Q: The target is epoxyqueuosine reductase QueH from Termititenax: MKSEKLLLHVCCAPCASAVVEKLNADYQLTLLYCNPNIQPEAEYFRRRESVQKLAERYALDLLTPRYAPEPWQAAVQQYAAEPEGGRRCELCFAYRLAWTAEQARDGYAGFATTLSISPHKNLAQINRAGQSAAQKYGGKYWAFDFRSLYQRSVSLAKELGLYRQKYCGCVYGQI

The starting minibinder is: SLLERLKARWDILWDIQRELYAEAYGTKSKKKKKKYFRQVKIVNNQLAEVKRQVKEEKARLAQ

Predicted complex (target, then binder):
Amino acid sequence: MKSEKLLLHVCCAPCASAVVEKLNADYQLTLLYCNPNIQPEAEYFRRRESVQKLAERYALDLLTPRYAPEPWQAAVQQYAAEPEGGRRCELCFAYRLAWTAEQARDGYAGFATTLSISPHKNLAQINRAGQSAAQKYGGKYWAFDFRSLYQRSVSLAKELGLYRQKYCGCVYGQI
Amino acid sequence: SLLERLKARWDILWDIQRELYAEAYGTKSKKKKKKYFRQVKIVNNQLAEVKRQVKEEKARLAQ
Repeated sequence: MKSEKLLLHVCCAPCASAVVEKLNADYQLTLLYCNPNIQPEAEYFRRRESVQKLAERYALDLLTPRYAPEPWQAAVQQYAAEPEGGRRCELCFAYRLAWTAEQARDGYAGFATTLSISPHKNLAQINRAGQSAAQKYGGKYWAFDFRSLYQRSVSLAKELGLYRQKYCGCVYGQI
Repeated sequence: SLLERLKARWDILWDIQRELYAEAYGTKSKKKKKKYFRQVKIVNNQLAEVKRQVKEEKARLAQ
């Protein structure tokens, strides 16, 4: 029997697919789609729809806070010129994980993020953001390294027909 | 248009990069892992060049 509740921040459906497959056997998962970085609004909802399909497939609760990119934009705009993976992305992770930590403060054994599966993102930045969020807002950050699941996530996304995006999601990563 | 061709090339390179990362994290071979990461560096340079050309073409079209 699954006794521990885990709040899982989901950045996108492909990333979440392998993580959910791995963790669902051991934990009571609730998914949180909190990604105000994603623009334009149509792309945000397209990715959310794919996460909803994944949640439904596993009979998992999905929390979808209101789309509000403006406070996120205000938080990161001073680093607009930074390269991907720099200070802007670090603040982006911090923003999303702070929200996750606040939601996980009561009723969950801890929180984690599917960002930790991404081989092209800085895992140390992600884990620092999660630990800092837990210290400031409560909740218990579980610093997983999901990168060994990345190959599985690519296979599952194809198998399940999940939307596979072609950029990180923010205006600064658009081409 | 040139922008359409560049975006199509971006999509191809993006998929290649992700597949190379998948192979790198899927292998137990340290030698193969090192080879895949070297190939990722090459593709990352190609992605950066496409991004530069997109920026240049958008600037040209804005004239």

A: Every structure and binding outcome here comes from prediction, with nothing measured.

Q: How does the binder fare with Arg18 to His, Glu23 to Tyr and Lys58 to Gln?

A: This candidate is disfavored by the calculation, so the starting design remains the baseline. In helix 1, His18 keeps arginine's hydrogen bond and packing with target His120 and adds contact with target Tyr150. Positions 23 and 58 still only graze the target. These contacts don't explain the decline.

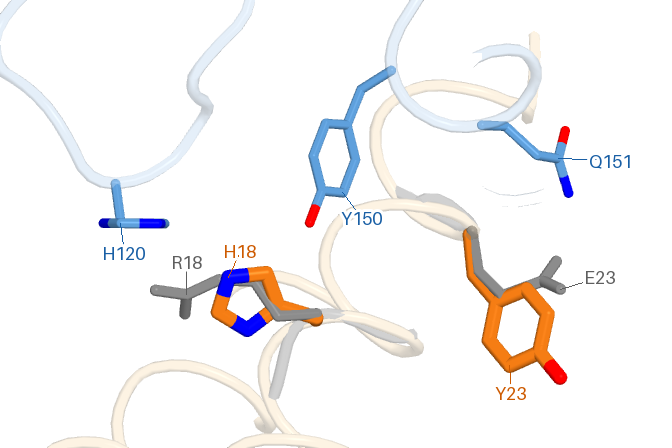
Arg18 to His and Glu23 to Tyr, with old side chains gray, new ones orange, and target His120, Tyr150 and Gln151 blue. These views use one predicted model apiece and draw its polar contacts as dashes; a bond that most other predictions lack is treated as absent in the text.

Q: What about Asp15 to His, Arg18 to Lys and Tyr25 to Phe?

A: The calculation strongly disfavors them and cannot place the binder reliably. In the baseline, Asp15 forms a salt bridge with target Lys166, Arg18 hydrogen-bonds to target His120, and Tyr25 rests against target Pro119 and Arg147. Disturbing any of these could be responsible.

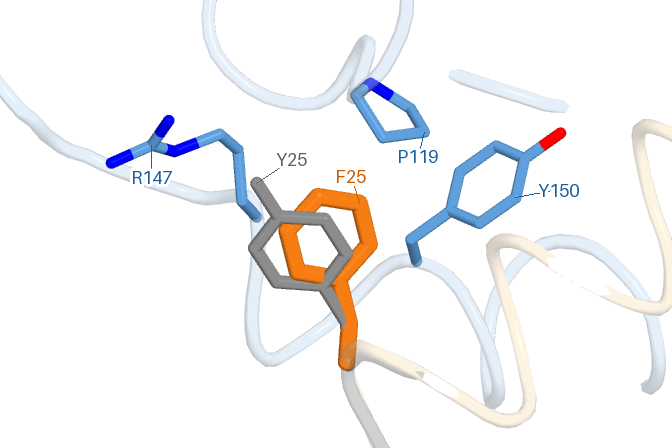
Tyr25 to Phe, overlaid on the baseline pose, beside target Pro119, Arg147 and Tyr150.

Q: And Lys7 to Thr, Tyr21 to Lys and Glu23 to Tyr?

A: This set is strongly disfavored, with no dependable pose. Lys7 normally touches target Ile175, while Tyr21 lies against target Pro119, His120 and Tyr150. A flexible, charged lysine may suit that cluster of rings poorly, though its effect isn't isolated.

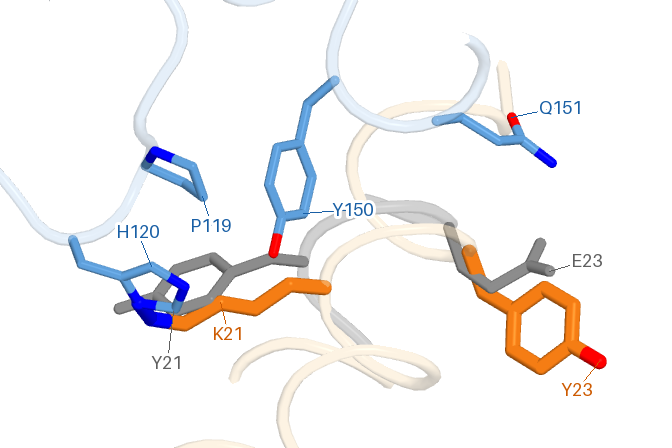
Tyr21 to Lys and Glu23 to Tyr near target Pro119, His120, Tyr150 and Gln151.

Q: What does Leu2 to Arg do?

A: The calculation is about neutral, and the baseline stays. Neither side chain makes lasting target contact from the start of helix 1, which probably explains why added charge is tolerated.

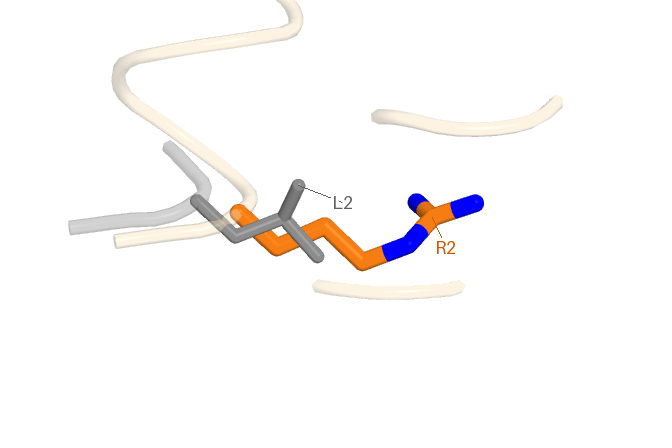
Leu2 to Arg, with no target residue close enough to show.

Q: How about Lys7 to Tyr alone?

A: It is strongly disfavored, and the binder's placement becomes uncertain. Lysine lies against target Ile175, presumably using the slender hydrocarbon part of its side chain. A broad, rigid ring may fit that spot less well.

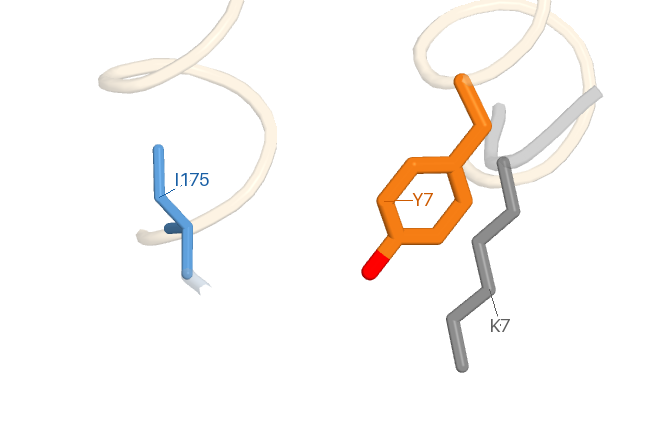
Lys7 to Tyr beside target Ile175.

Q: What happens with Arg18 to Asn, Glu23 to Arg and Tyr25 to Arg?

A: The calculation heavily disfavors this candidate and finds no trustworthy arrangement. Arg18's hydrogen bond to target His120 and Tyr25's packing against target Pro119 and Arg147 are both at stake. Arg25 might also repel target Arg147, but the substitutions can't be judged separately.

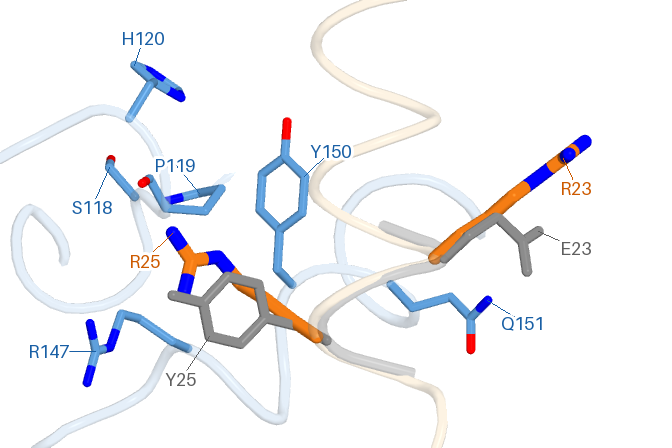
Tyr25 to Arg and Glu23 to Arg, overlaid on the baseline pose, near target Pro119, Arg147, Tyr150 and Gln151.

Q: And Arg18 to His with Glu19 to Ser?

A: The pair is disfavored. His18 touches target Pro119, His120 and Tyr150 but lacks arginine's hydrogen bond to His120. Ser19 gives up glutamate's salt bridge with target Lys158 and only brushes target Gln151. Binder Trp14 also loses its hydrogen bond to the backbone of target Gln165. The polar losses plausibly outweigh the extra packing.

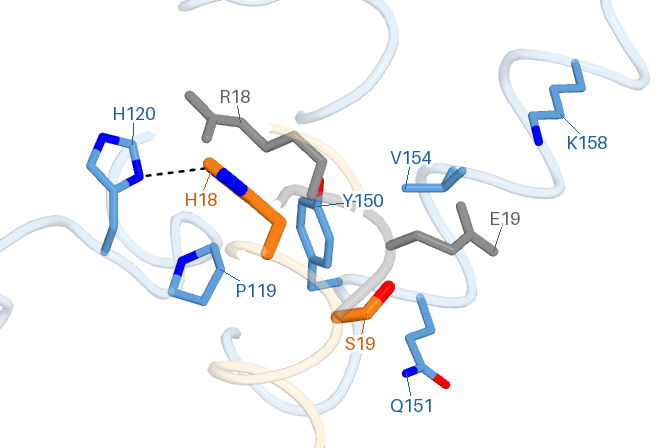
Arg18 to His and Glu19 to Ser near target Pro119, His120, Tyr150, Gln151 and Lys158.

Q: What about Lys7 to Tyr together with Leu20 to Ala?

A: The calculation strongly disfavors it, leaving the pose unresolved. Leu20 has no persistent target contact, whereas Lys7 meets target Ile175. Tyrosine is the likelier cause, since it does similar harm alone.

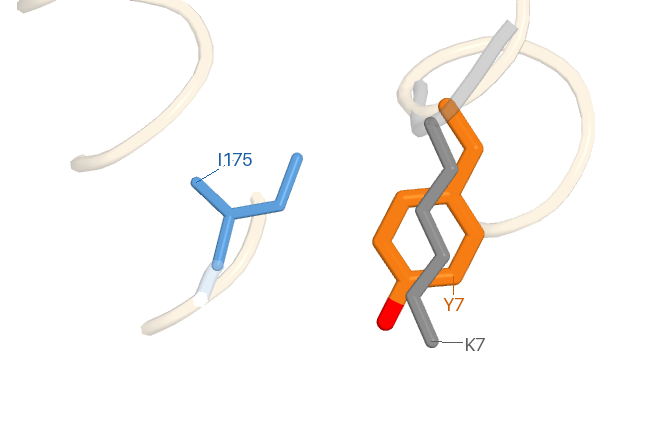
Lys7 to Tyr next to target Ile175.

Q: How does Trp14 to Lys fare?

A: It is strongly disfavored, and no reliable complex emerges. From the middle of helix 1, Trp14 hydrogen-bonds to the backbone of target Gln165 and presses against target Lys166 and Tyr167. Tryptophan combines a wide, flat surface with a rigidly held hydrogen-bond donor, which lysine probably cannot mimic.

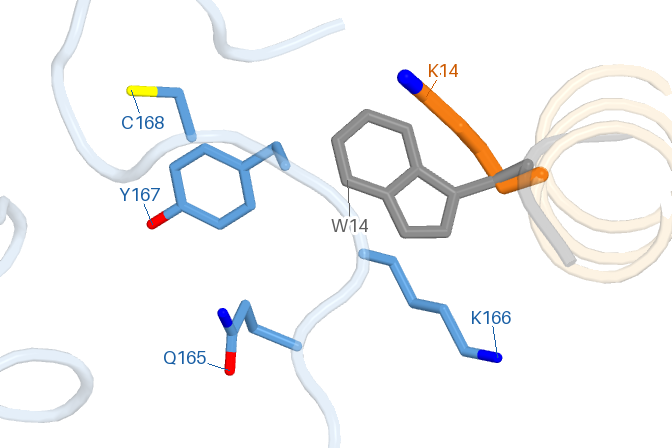
Trp14 to Lys, overlaid on the baseline pose, with target Gln165, Lys166 and Tyr167.

Q: And Trp14 to Gln with Glu19 to Gln?

A: These are heavily disfavored too, with the binder's position in doubt. Glutamine can donate a hydrogen bond but lacks Trp14's aromatic surface, and at position 19 it has no charge to pair with target Lys158. Either loss could contribute.

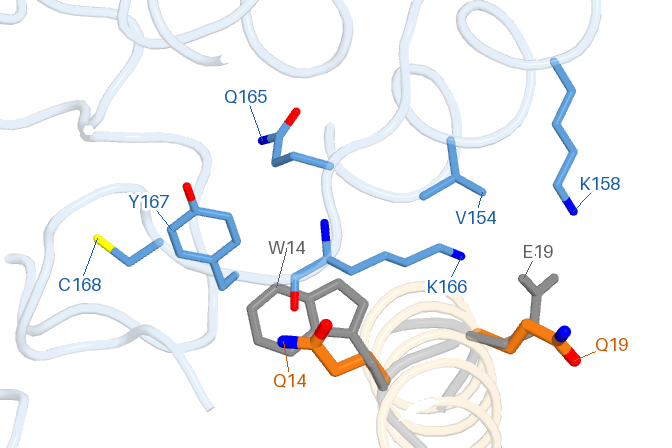
Trp14 to Gln and Glu19 to Gln, overlaid on the baseline pose, near target Lys158, Gln165, Lys166 and Tyr167.

Q: What comes of Trp14 to Phe, Lys51 to Pro and Lys58 to Arg?

A: The calculation strongly disfavors the combination and gives no convincing pose. Phenylalanine is aromatic but cannot make Trp14's hydrogen bond. In helix 2, Lys51 leans on target Ile175 and Lys58 grazes it, and proline could distort that helix. This is therefore no clean test of phenylalanine.

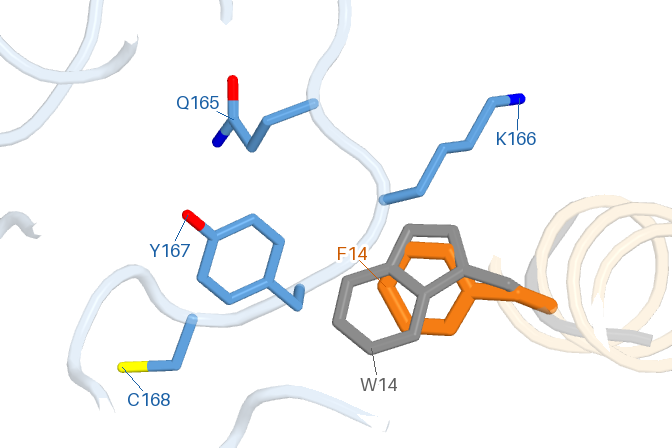
Trp14 to Phe, overlaid on the baseline pose, with target Gln165, Lys166 and Tyr167.

Q: What does Glu19 to Asp do?

A: It is favored by the calculation and becomes the baseline. The shorter acid loses the salt bridge, only skimming target Val154 and Lys158. However, binder Trp14 and Gln17 gain packing against target His120, and binder Arg18 against target Val154. Shortening the side chain may let helix 1 settle more snugly.

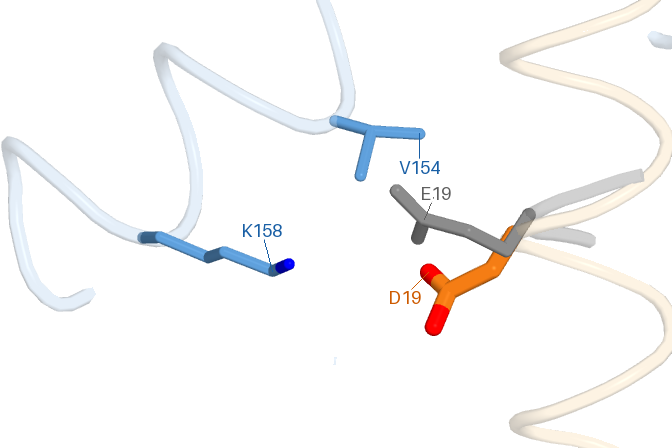
Glu19 to Asp beside target Val154 and Lys158.

Q: How about Ile16 to Glu and Glu56 to Ala?

A: They are neither favored nor disfavored to any clear degree, and aren't kept. Position 16 in helix 1 and position 56 in helix 2 make no consistent target contact before or after, which fits the result.

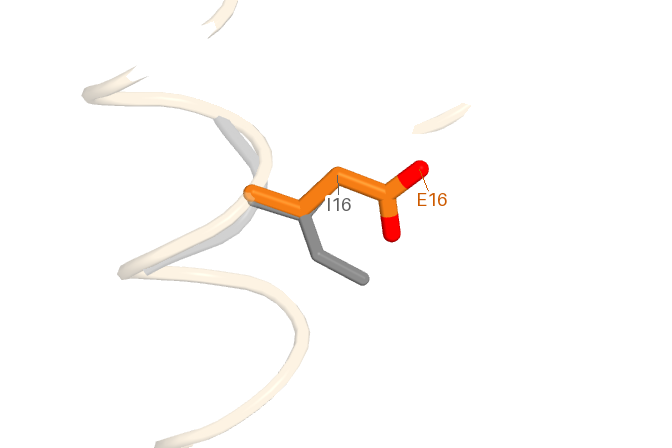
Ile16 to Glu, with no target residue near enough to draw.

Q: And Lys7 to Tyr, Leu20 to Ala and Gln39 to Leu on this baseline?

A: The candidate is strongly disfavored. Tyr7 touches target Ile175 as lysine does, and positions 20 and 39 stay out of the interface. But the packing recently gained by binder Trp14, Gln17 and Arg18 disappears. Given its effect alone, Tyr7 is the main suspect, perhaps by nudging the helix.

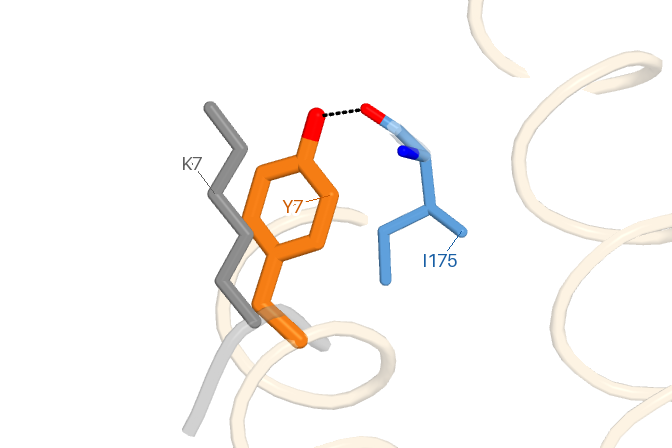
Lys7 to Tyr alongside target Ile175.

Q: What happens with Gln17 to His, Tyr21 to Ile and Lys58 to Met?

A: The calculation heavily disfavors them and cannot settle on a pose. In this baseline, Gln17 hydrogen-bonds to target His120, Tyr21 covers target Pro119, His120 and Tyr150, and Lys58 hydrogen-bonds to the backbone of target Ile175. Isoleucine lacks the ring and methionine the donor, so several causes are plausible.

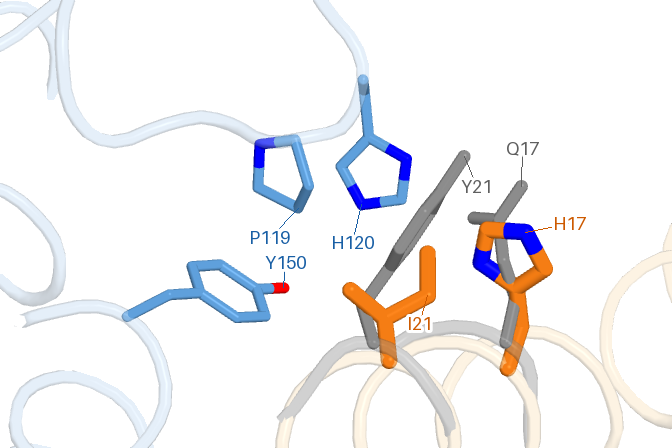
Tyr21 to Ile and Gln17 to His near target Pro119, His120 and Tyr150.

Q: What about Glu4 to Gln, Ala8 to Gln and Asn44 to Gln?

A: This candidate is favored, and all three substitutions join Asp19 in the baseline. None of these positions holds a target contact before or after, so contacts don't explain the gain. Removing a charge or changing helix stability might act indirectly.

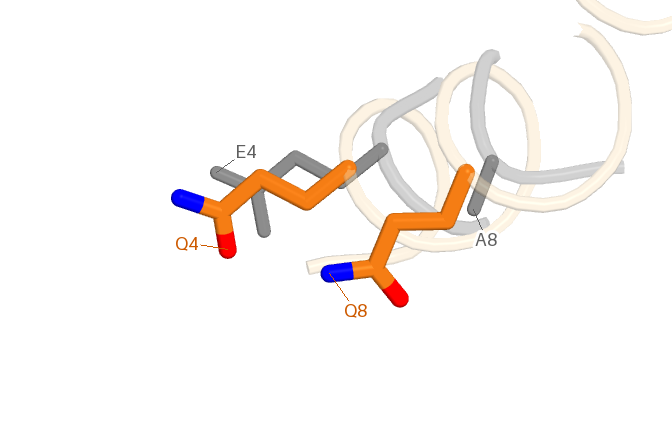
Glu4 to Gln and Ala8 to Gln, with no target residue close enough to show.

Q: And Arg18 to Asp with Tyr25 to Asp?

A: The calculation favors the pair, and both are carried forward. In the preceding baseline, Arg18 touches target Val154 and Arg164 and hydrogen-bonds to the backbone of target Gln165, but sits near the like charges of target Arg164 and Lys166. Asp18 instead hydrogen-bonds to target His120 and Tyr150.

Asp25 trades tyrosine's contacts with target Pro119 and Arg147 for target Ser148, Tyr150 and Gln151, hydrogen-bonding to the backbone of the latter two. Binder Asp19 also gains a salt bridge with target Arg164, and binder Asp15 adds packing against target Lys166. Reduced repulsion and new hydrogen bonds probably help, though neither substitution is tested alone.

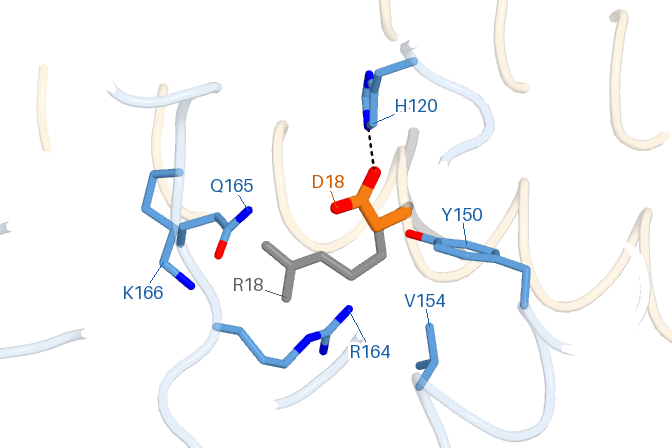
Arg18 to Asp among target His120, Tyr150, Val154, Arg164, Gln165 and Lys166.

Q: Which design comes out best overall?

A: That last candidate, which the calculation strongly favors over the start. It carries Gln4, Gln8, Asp18, Asp19, Asp25 and Gln44: SLLQRLKQRWDILWDIQDDLYAEADGTKSKKKKKKYFRQVKIVQNQLAEVKRQVKEEKARLAQ

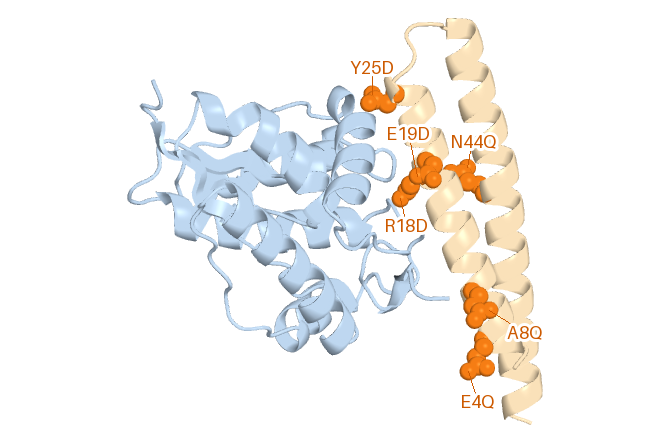
The final complex, with the target pale blue, the binder pale orange, and side chains that differ from the start as orange spheres.

Q: So what does this target want from a binder?

A: The predictions favor a helix combining aromatic and acidic side chains. Binder Trp10 and Trp14 provide packing and hydrogen-bond to the target backbone at Lys166 and Gln165, respectively. Binder Tyr21 covers target Pro119, His120 and Tyr150, while the small Ala22 fits against target Tyr150, Gln151 and Val154.

Among the binder's acids, Asp15 pairs with target Lys166, and Asp19 ends up paired with target Lys158 and Arg164. Asp18 and Asp25, favored together, hydrogen-bond around target Tyr150. From helix 2, Lys51, Val54 and Lys58 meet target Ile175.

The predictions argue against tyrosine at binder position 7 and lysine at 14. Every candidate replacing Trp14 or Tyr21, or removing the acid at 15 or 19, is also disfavored, although most carry other substitutions too. What they favor is keeping the aromatic anchors and facing this positively charged surface with short acidic side chains.